# Shaping a minibinder against an anti-sigma factor antagonist

The starting design is an 85-residue helical minibinder that lays its first and third helices against a bacterial anti-sigma factor antagonist.

Target: MFEIQTGEGGYLKLSGRLDAAESERALTQLNTLSQPITVDCSDLEYISSAGLGILLQTYKRLLGLGHTFKLVNMQPRVRNVFTYAGLDKFLLIE

Starting design: DNAFRDYDFLLDLVLDLILEFGDYSEEQKRIIRRIFRREKRVARRRIRRVRRRFDNPEEAEEEIEDIVMEVLRQIQKSIEYALDN

Predicted complex (target, then binder):
């Protein structure tokens, strides 16, 4: 089961499995935010290529607005997806 | 038509970000674009074959995801090799 939990100040928490079925809905929710965002990935267990795509689209959109997009607390399996694509060199991944 | 299941779209987005933030020369950018074009063509053919083998799209999904992740890894390796030589 996939969930997005919003907090104060551009904080979001992703939980579960961000797959193709959940990605369109997740992107719609992310698109409501035009501020700096920190994404807590501590409970994110899986990300598909579709999930990767919506996070990268959000990053690019926020960068165009002058806002940071930060991914924190990634589990190793999820972090490896970003590392394999060479994206950890550009994104603020902590 | 769900853009998030279009793997060409994902690869184009990754290419855009690498070229924007990678601090590459114009020659290096041309090399990187060529690598992406080649790998996209190969990936598209592999994914099409997988989809034809399965009646149920969900049965193909895991194998397609493995292909996409392998392609992303291969692109990164190809860039590193080409730019180090």
């Amino acid at each position: 089961m996939f969930e997005i939990q919003t907090g104060e100040g551009g904080y979001l928490k992703l939980s579960g499995r961000l797959d193709a079925a959940e990605s369109e809905r997740a992107l719609t929710q992310l698109n409501t935010l035009s501020q700096p965002i920190t994404v807590d990935c501590s409970d994110l267990e899986y990300i598909s290529s579709a999930g990767l795509g919506i996070l990268l689209q959000t990053y690019k959109r926020l960068l165009g607005l002058g806002h940071t997009f930060k991914l924190v607390n990634m589990q190793p399996r999820v972090r490896n997806v970003f590392t394999y694509a060479g994206l950890d060199k550009f994104l603020l991944i902590e | 038509d769900n853009a998030f299941r279009d793997y060409d779209f994902l690869l184009d987005l990754v290419l855009d970000l690498i070229l924007e933030f990678g601090d590459y020369s114009e020659e290096q950018k041309r090399i990187i674009r060529r690598i992406f074009r080649r790998e996209k063509r190969v990936a598209r053919r592999r994914i099409r074959r997988v989809r034809r083998r399965f009646d149920n799209p969900e049965e193909a999904e895991e194998e397609i995801e493995d292909i996409v992740m392998e392609v992303l890894r291969q692109i990164q390796k190809s860039i590193e090799y080409a730019l180090d030589n």

On binder helix 1, Leu10, Leu13 and Leu17 cover the target surface from Ser49 to Tyr59, and Asp16 forms a salt bridge with target Lys60. On helix 3, Glu65 hydrogen-bonds to target Ser49, while Met69, Leu72 and Arg73 lie against target Val81, Ala85 and Tyr84, respectively.

All structures and binding changes here come from a model's predictions, not from measurements. Swaps always name binder residues.

## 1. Glu65Lys and Leu72Ala

Problem: Would these swaps be expected to raise or lower binding relative to the starting design?

Solution: Lower it sharply, most likely. Glu65 hydrogen-bonds to target Ser49, and Leu72 covers target Ala85. The variant reverses a charge and shortens a nonpolar side chain, but it cannot be placed reliably, so its contacts offer no explanation. The starting design remains the running best.

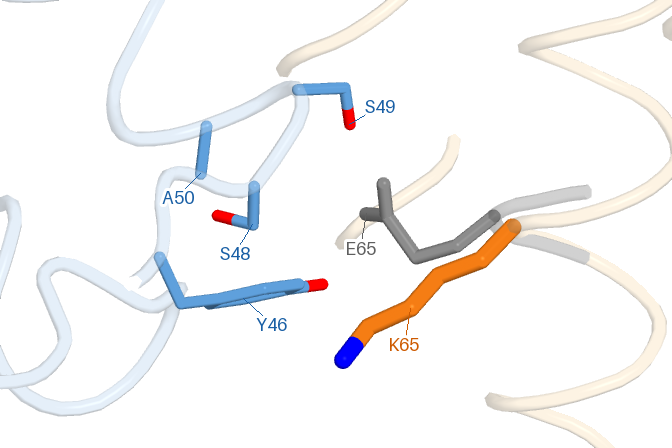
Glu65Lys, overlaid on the earlier pose near target Ser48 and Ser49, with the old side chain gray, the new one orange and target residues blue. Throughout, dashed lines are the polar contacts of just the one model drawn; some don't hold up in repeat predictions, and the text doesn't count them.

## 2. Ile18Tyr and Met69Ile

Problem: True or false: this pair strengthens binding.

Solution: True, predicted binding improves. Tyr18 keeps isoleucine's contact with target Phe90 and adds packing and a hydrogen bond with target Lys89. Ile69 retains target Val81 while trading Ser49 for Tyr84, a plausible partner for a branched hydrocarbon. Binder Glu70 and Arg73 also gain hydrogen bonds to target Tyr84. Either swap could be responsible, and both carry forward.

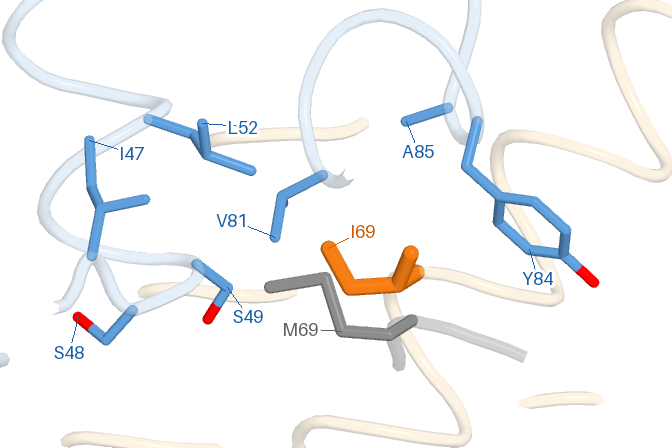
Met69Ile beside target Ser49, Val81 and Tyr84.

## 3. Val14Phe and Asp16Gln

Problem: Predict the consequence of these swaps for target engagement.

Solution: Probably weaker engagement. Phe14 reaches beyond valine's partner, target Leu87, to Leu52 and Leu56, but binder Leu13 loses target Leu56. Gln16 reduces the salt bridge with target Lys60 to a hydrogen bond. Crowding or the missing charge may outweigh the added packing. Neither swap is kept.

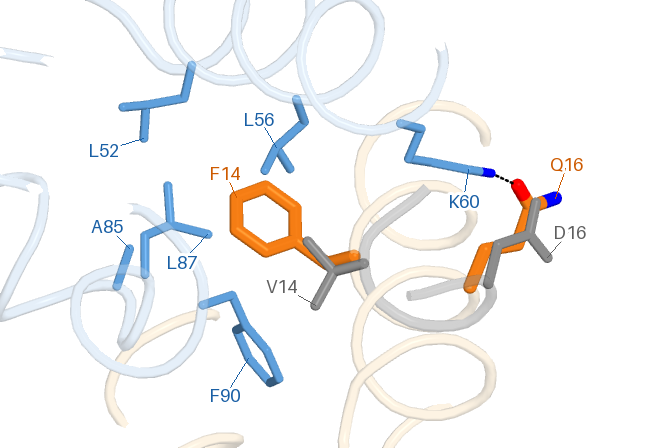
Val14Phe and Asp16Gln near target Leu52, Leu56, Lys60 and Leu87.

## 4. Glu65Tyr and Glu70Ser

Problem: Should these swaps raise or lower binding relative to the running best?

Solution: Lower it, most likely. Tyr65 still rests on target Ser48 and Ser49, but replaces two hydrogen bonds to Ser49 with one to the target's Ile47 backbone. The shorter Ser70 only grazes target Tyr84, losing glutamate's hydrogen bond. Either change may be costly, and the running best stands.

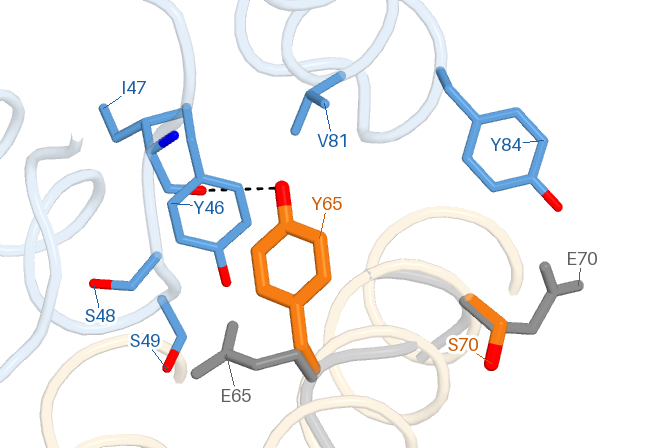
Glu65Tyr and Glu70Ser near target Ile47, Ser49 and Tyr84.

## 5. Asn2Val and Leu13Tyr

Problem: True or false: these swaps tighten binding.

Solution: False; predicted binding gets much weaker. Position 2 has little contact with either side chain. Leu13 nestles against target Gly53, Leu56 and Gln57, whereas Tyr13 keeps only Gln57. Glycine leaves a shallow hollow in a helix, and the ring may be too large for it. Both swaps are dropped.

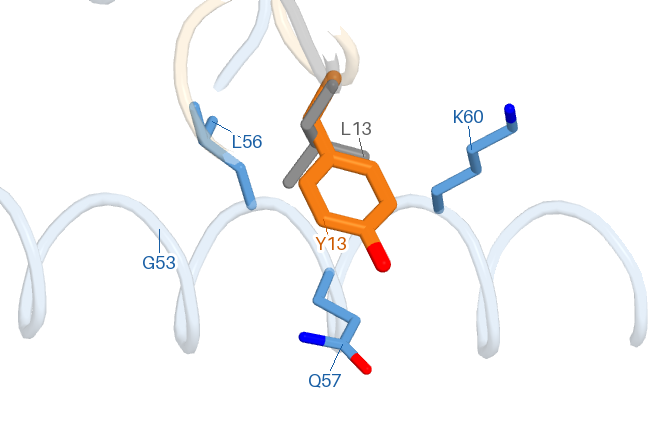
Leu13Tyr beside target Gly53, Leu56 and Gln57.

## 6. Leu17Ile and Tyr18Trp

Problem: Predict how engagement responds to this pair.

Solution: It probably weakens. Ile17 keeps all of leucine's partners and adds target Leu87. Trp18 retains target Phe90 but leaves Lys89 for Gly86 and the Ala85 backbone, while binder Glu70 loses its hydrogen bond to target Tyr84. The larger ring may shift the fit, though the contacts do not settle this. The running best holds.

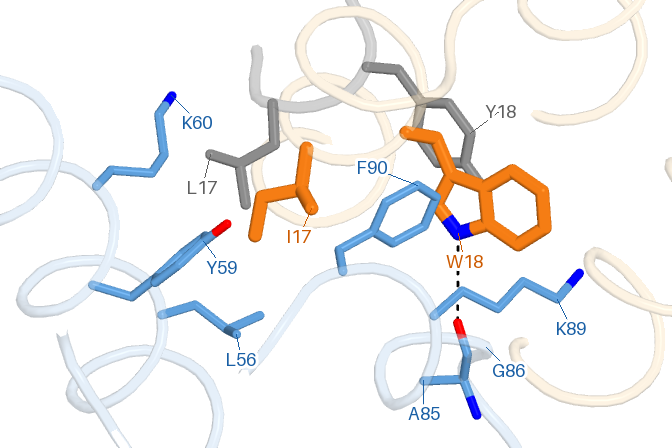
Leu17Ile and Tyr18Trp near target Leu56, Ala85, Lys89 and Phe90.

## 7. Asp6Lys and Phe21Lys

Problem: Would these lysines be expected to raise or lower binding?

Solution: Neither; binding would likely stay about the same. Lys6 merely brushes target Ala20, where aspartate has no lasting contact. Lys21 keeps target Leu63 and trades Lys60 for Phe90, so its hydrocarbon stem may stand in for the ring. Neither is adopted.

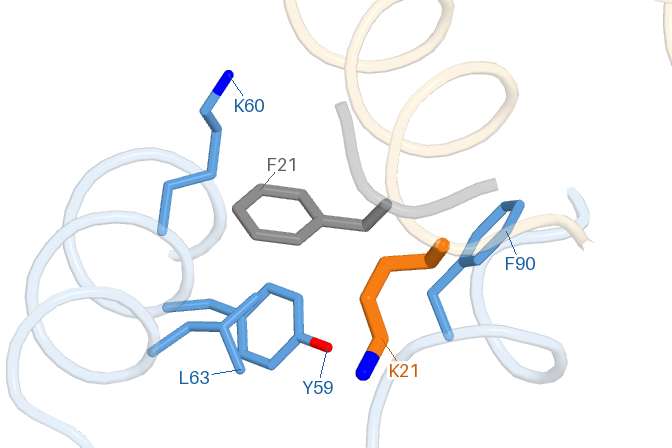
Phe21Lys near target Lys60, Leu63 and Phe90.

## 8. Leu17Val and Glu20Arg

Problem: True or false: this pair strengthens binding.

Solution: False; modelled binding falls steeply. The shorter Val17 loses target Leu56 and Tyr59. Arg20 replaces a salt bridge to target Lys60 with a nearby positive charge. Poorer packing and repulsion are both plausible causes, and the pair is discarded.

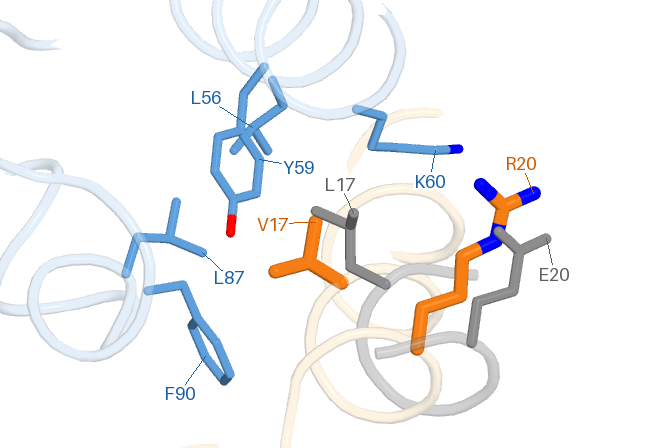
Leu17Val and Glu20Arg near target Leu56, Tyr59 and Lys60.

## 9. Asp16Asn and Ile69Ala

Problem: Predict the effect of these swaps on engagement.

Solution: Probably much weaker engagement. Neutral Asn16 forfeits the salt bridge with target Lys60. Ala69 loses target Val81 and scarcely reaches Tyr84, presumably leaving a gap where isoleucine sits. The running best is unchanged.

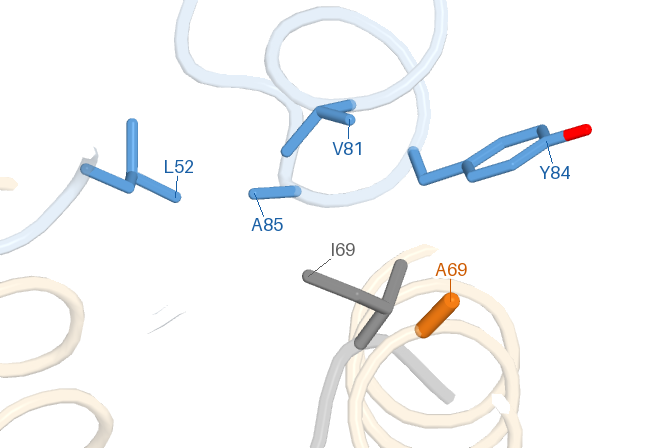
Ile69Ala near target Val81 and Tyr84.

## 10. Tyr18Trp and Glu20Tyr

Problem: Relative to the running best, should these swaps raise or lower binding?

Solution: Lower it greatly, most likely. Trp18 packs against target Lys89 and Phe90 but lacks tyrosine's hydrogen bond. Tyr20 gives up the salt bridge with target Lys60 to lean on Leu63. Every variant that has removed an acid facing this lysine has fared worse, suggesting that charge matters, although each carries a second swap. Neither is retained.

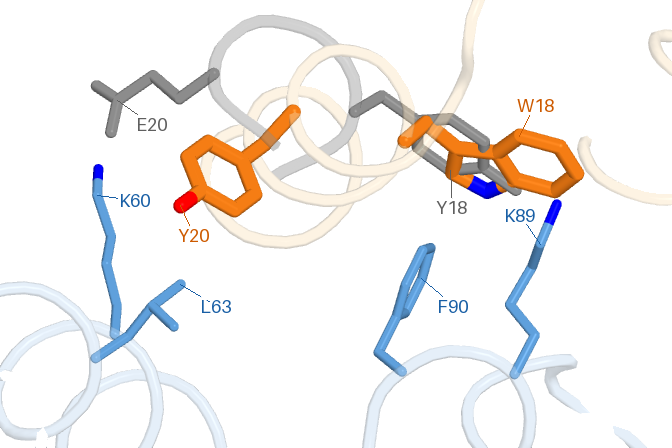
Tyr18Trp and Glu20Tyr near target Lys60, Leu63, Lys89 and Phe90.

## 11. Leu17Ile and Gln76Arg

Problem: True or false: these swaps improve binding.

Solution: True, according to the prediction. Ile17 preserves leucine's contacts with target Leu56, Tyr59, Lys60 and Phe90. Where Gln76 rests only on target Gly86, the longer Arg76 also covers Ala85 and hydrogen-bonds to the Tyr84 backbone. Binder Tyr18 gains a bond to the target's Ala85 backbone, while binder Glu70 and Arg73 lose theirs to target Tyr84. Arginine's reach may explain the gain, but it is not tested alone. Both swaps join the running best.

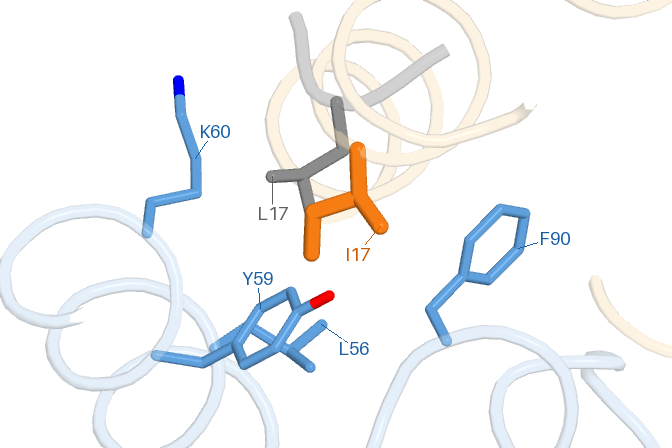
Leu17Ile among target Leu56, Tyr59, Lys60 and Phe90.

## 12. Phe21Gly, Glu27Arg, Glu65Ser and Val68Ile

Problem: Predict the consequence of this set for engagement.

Solution: Probably stronger engagement. Gly21 surrenders packing against target Tyr59 and Leu63, and position 27 stays clear of the target. Ser65 keeps target Ser48 and the hydrogen bond to the Ser49 backbone, while Ile68 settles against Ser49, which valine only skims. Binder Glu61 gains a hydrogen bond to the target's Ala20 backbone, and binder Glu20 pairs with target Lys60. A smaller residue at 65 beside a larger one at 68 may fit more closely. All four swaps carry forward.

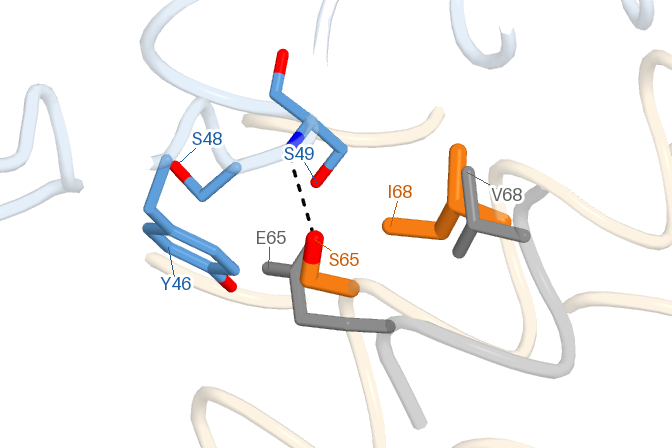
Glu65Ser and Val68Ile beside target Ser48 and Ser49.

## 13. Leu13Ile and Tyr18Val

Problem: Would this pair be expected to raise or lower binding?

Solution: Lower it, most likely. Ile13, branching nearer its backbone than leucine, loses target Gly53, as Tyr13 does in round 5. Val18 keeps target Phe90 but has no hydroxyl for the Ala85 backbone. Either loss could matter, and both swaps are set aside.

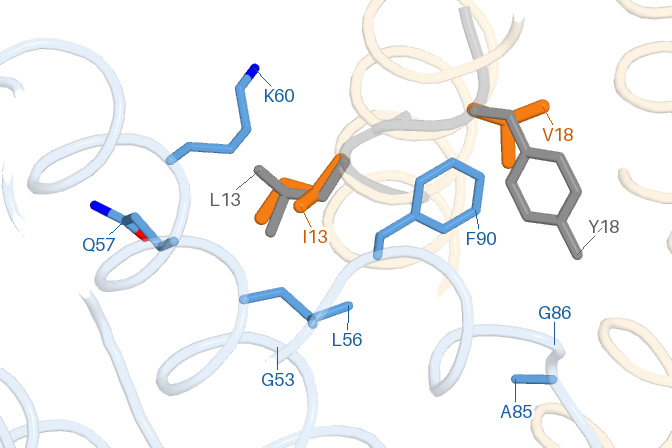
Leu13Ile and Tyr18Val near target Gly53, Ala85 and Phe90.

## 14. Glu26Pro and Asp84Glu

Problem: True or false: these swaps strengthen binding.

Solution: False; predicted binding is essentially unchanged. Neither position, on binder helices 2 and 3, holds a contact with the target before or after, which probably explains the indifference. The running best stays.

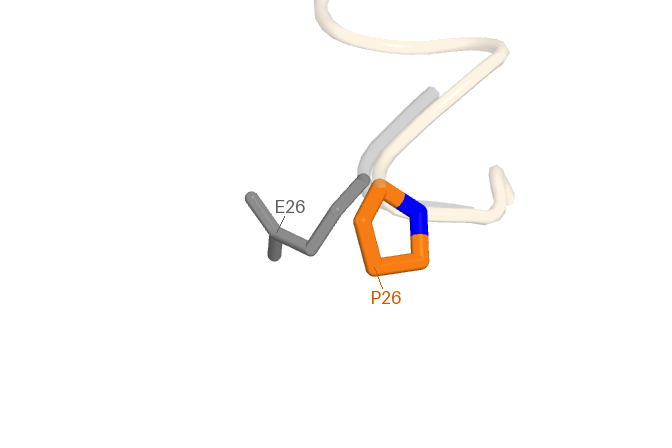
Glu26Pro, with no target residue near enough to draw.

## 15. Ser25Asn, Glu39Asn, Glu62Ala and Arg73Lys

Problem: Predict what this set does to engagement.

Solution: Probably no real change. Positions 25 and 39 lie off the interface, and Ala62 loses only glancing contacts with target Arg17, Tyr46 and Arg77. Lys73 lies against target Tyr84 as arginine does, suggesting that either long stem serves. None is carried forward.

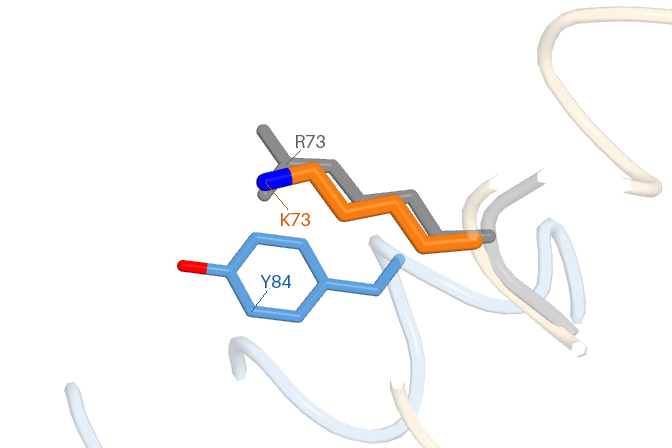
Arg73Lys beside target Tyr84.

## 16. Leu10Asn, Ile17Met, Glu62Tyr and Arg73Met

Problem: Should these swaps raise or lower binding?

Solution: Lower it, most likely. Polar Asn10 abandons target Ser49 and Leu52, and Met17 loses target Lys60. Met73 keeps target Tyr84, while Tyr62 gains packing with target Tyr46 and a hydrogen bond to Arg17. The losses along helix 1 may outweigh these gains. The running best is retained.

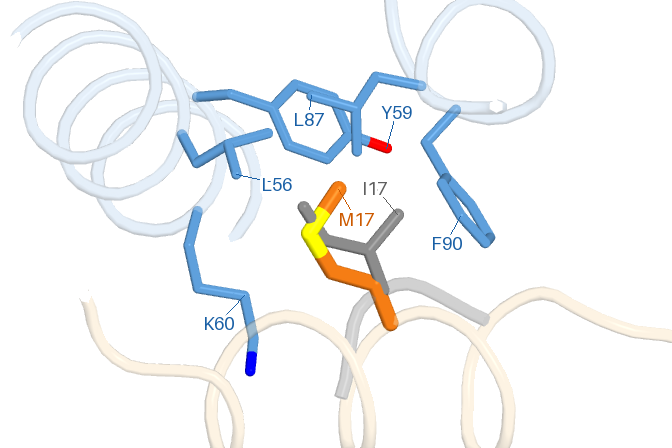
Ile17Met among target Leu56, Tyr59, Lys60 and Phe90.

## 17. Tyr7Ala and Glu58Gly

Problem: True or false: this pair strengthens binding.

Solution: False; computed binding hardly moves. Tyr7 has been off target Ser49 since round 12, and neither position now touches the target consistently, so trimming them presumably costs little. Neither swap is kept.

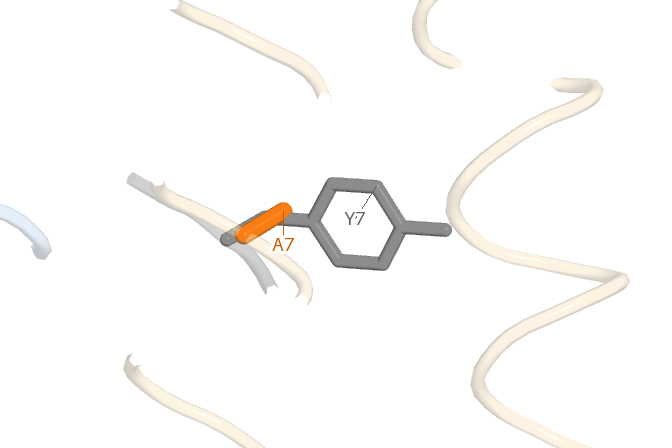
Tyr7Ala, with no target residue within drawing range.

## What the target wants

The overall best comes from round 12 and is predicted to bind far better than the start, with a confidently modelled interface. It carries Leu17Ile, Ile18Tyr, Phe21Gly, Glu27Arg, Glu65Ser, Val68Ile, Met69Ile and Gln76Arg.

Final design: DNAFRDYDFLLDLVLDIYLEGGDYSERQKRIIRRIFRREKRVARRRIRRVRRRFDNPEEAEEEISDIIIEVLRQIRKSIEYALDN

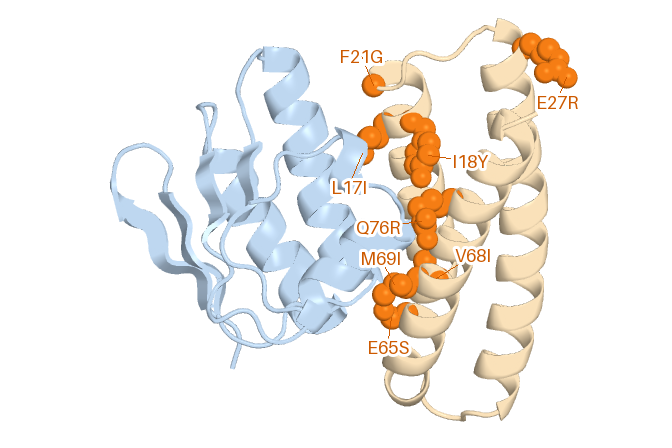
The final complex, with the target pale blue, the binder pale orange and side chains that differ from the start as orange spheres.

Because swaps arrive together, individual preferences remain inferences. On binder helix 1, the predictions favor leucines at 10 and 13 over target Leu52 and Gly53, and isoleucine or leucine at 17 against target Leu56 and Tyr59. They also favor tyrosine at 18 beside target Phe90, and acids at 16 and 20 facing target Lys60.

On helix 3, they favor serine at 65 and isoleucine at 68 against target Ser49, with nonpolar Ile69 and Leu72 over target Val81 and Ala85. A long side chain at 73 suits target Tyr84, and arginine at 76 reaches its backbone.

They disfavor removing the acids near target Lys60, placing large rings at binder positions 13, 14 or 65, using tryptophan at 18, and shrinking the nonpolar side chains at 17, 69 or 72.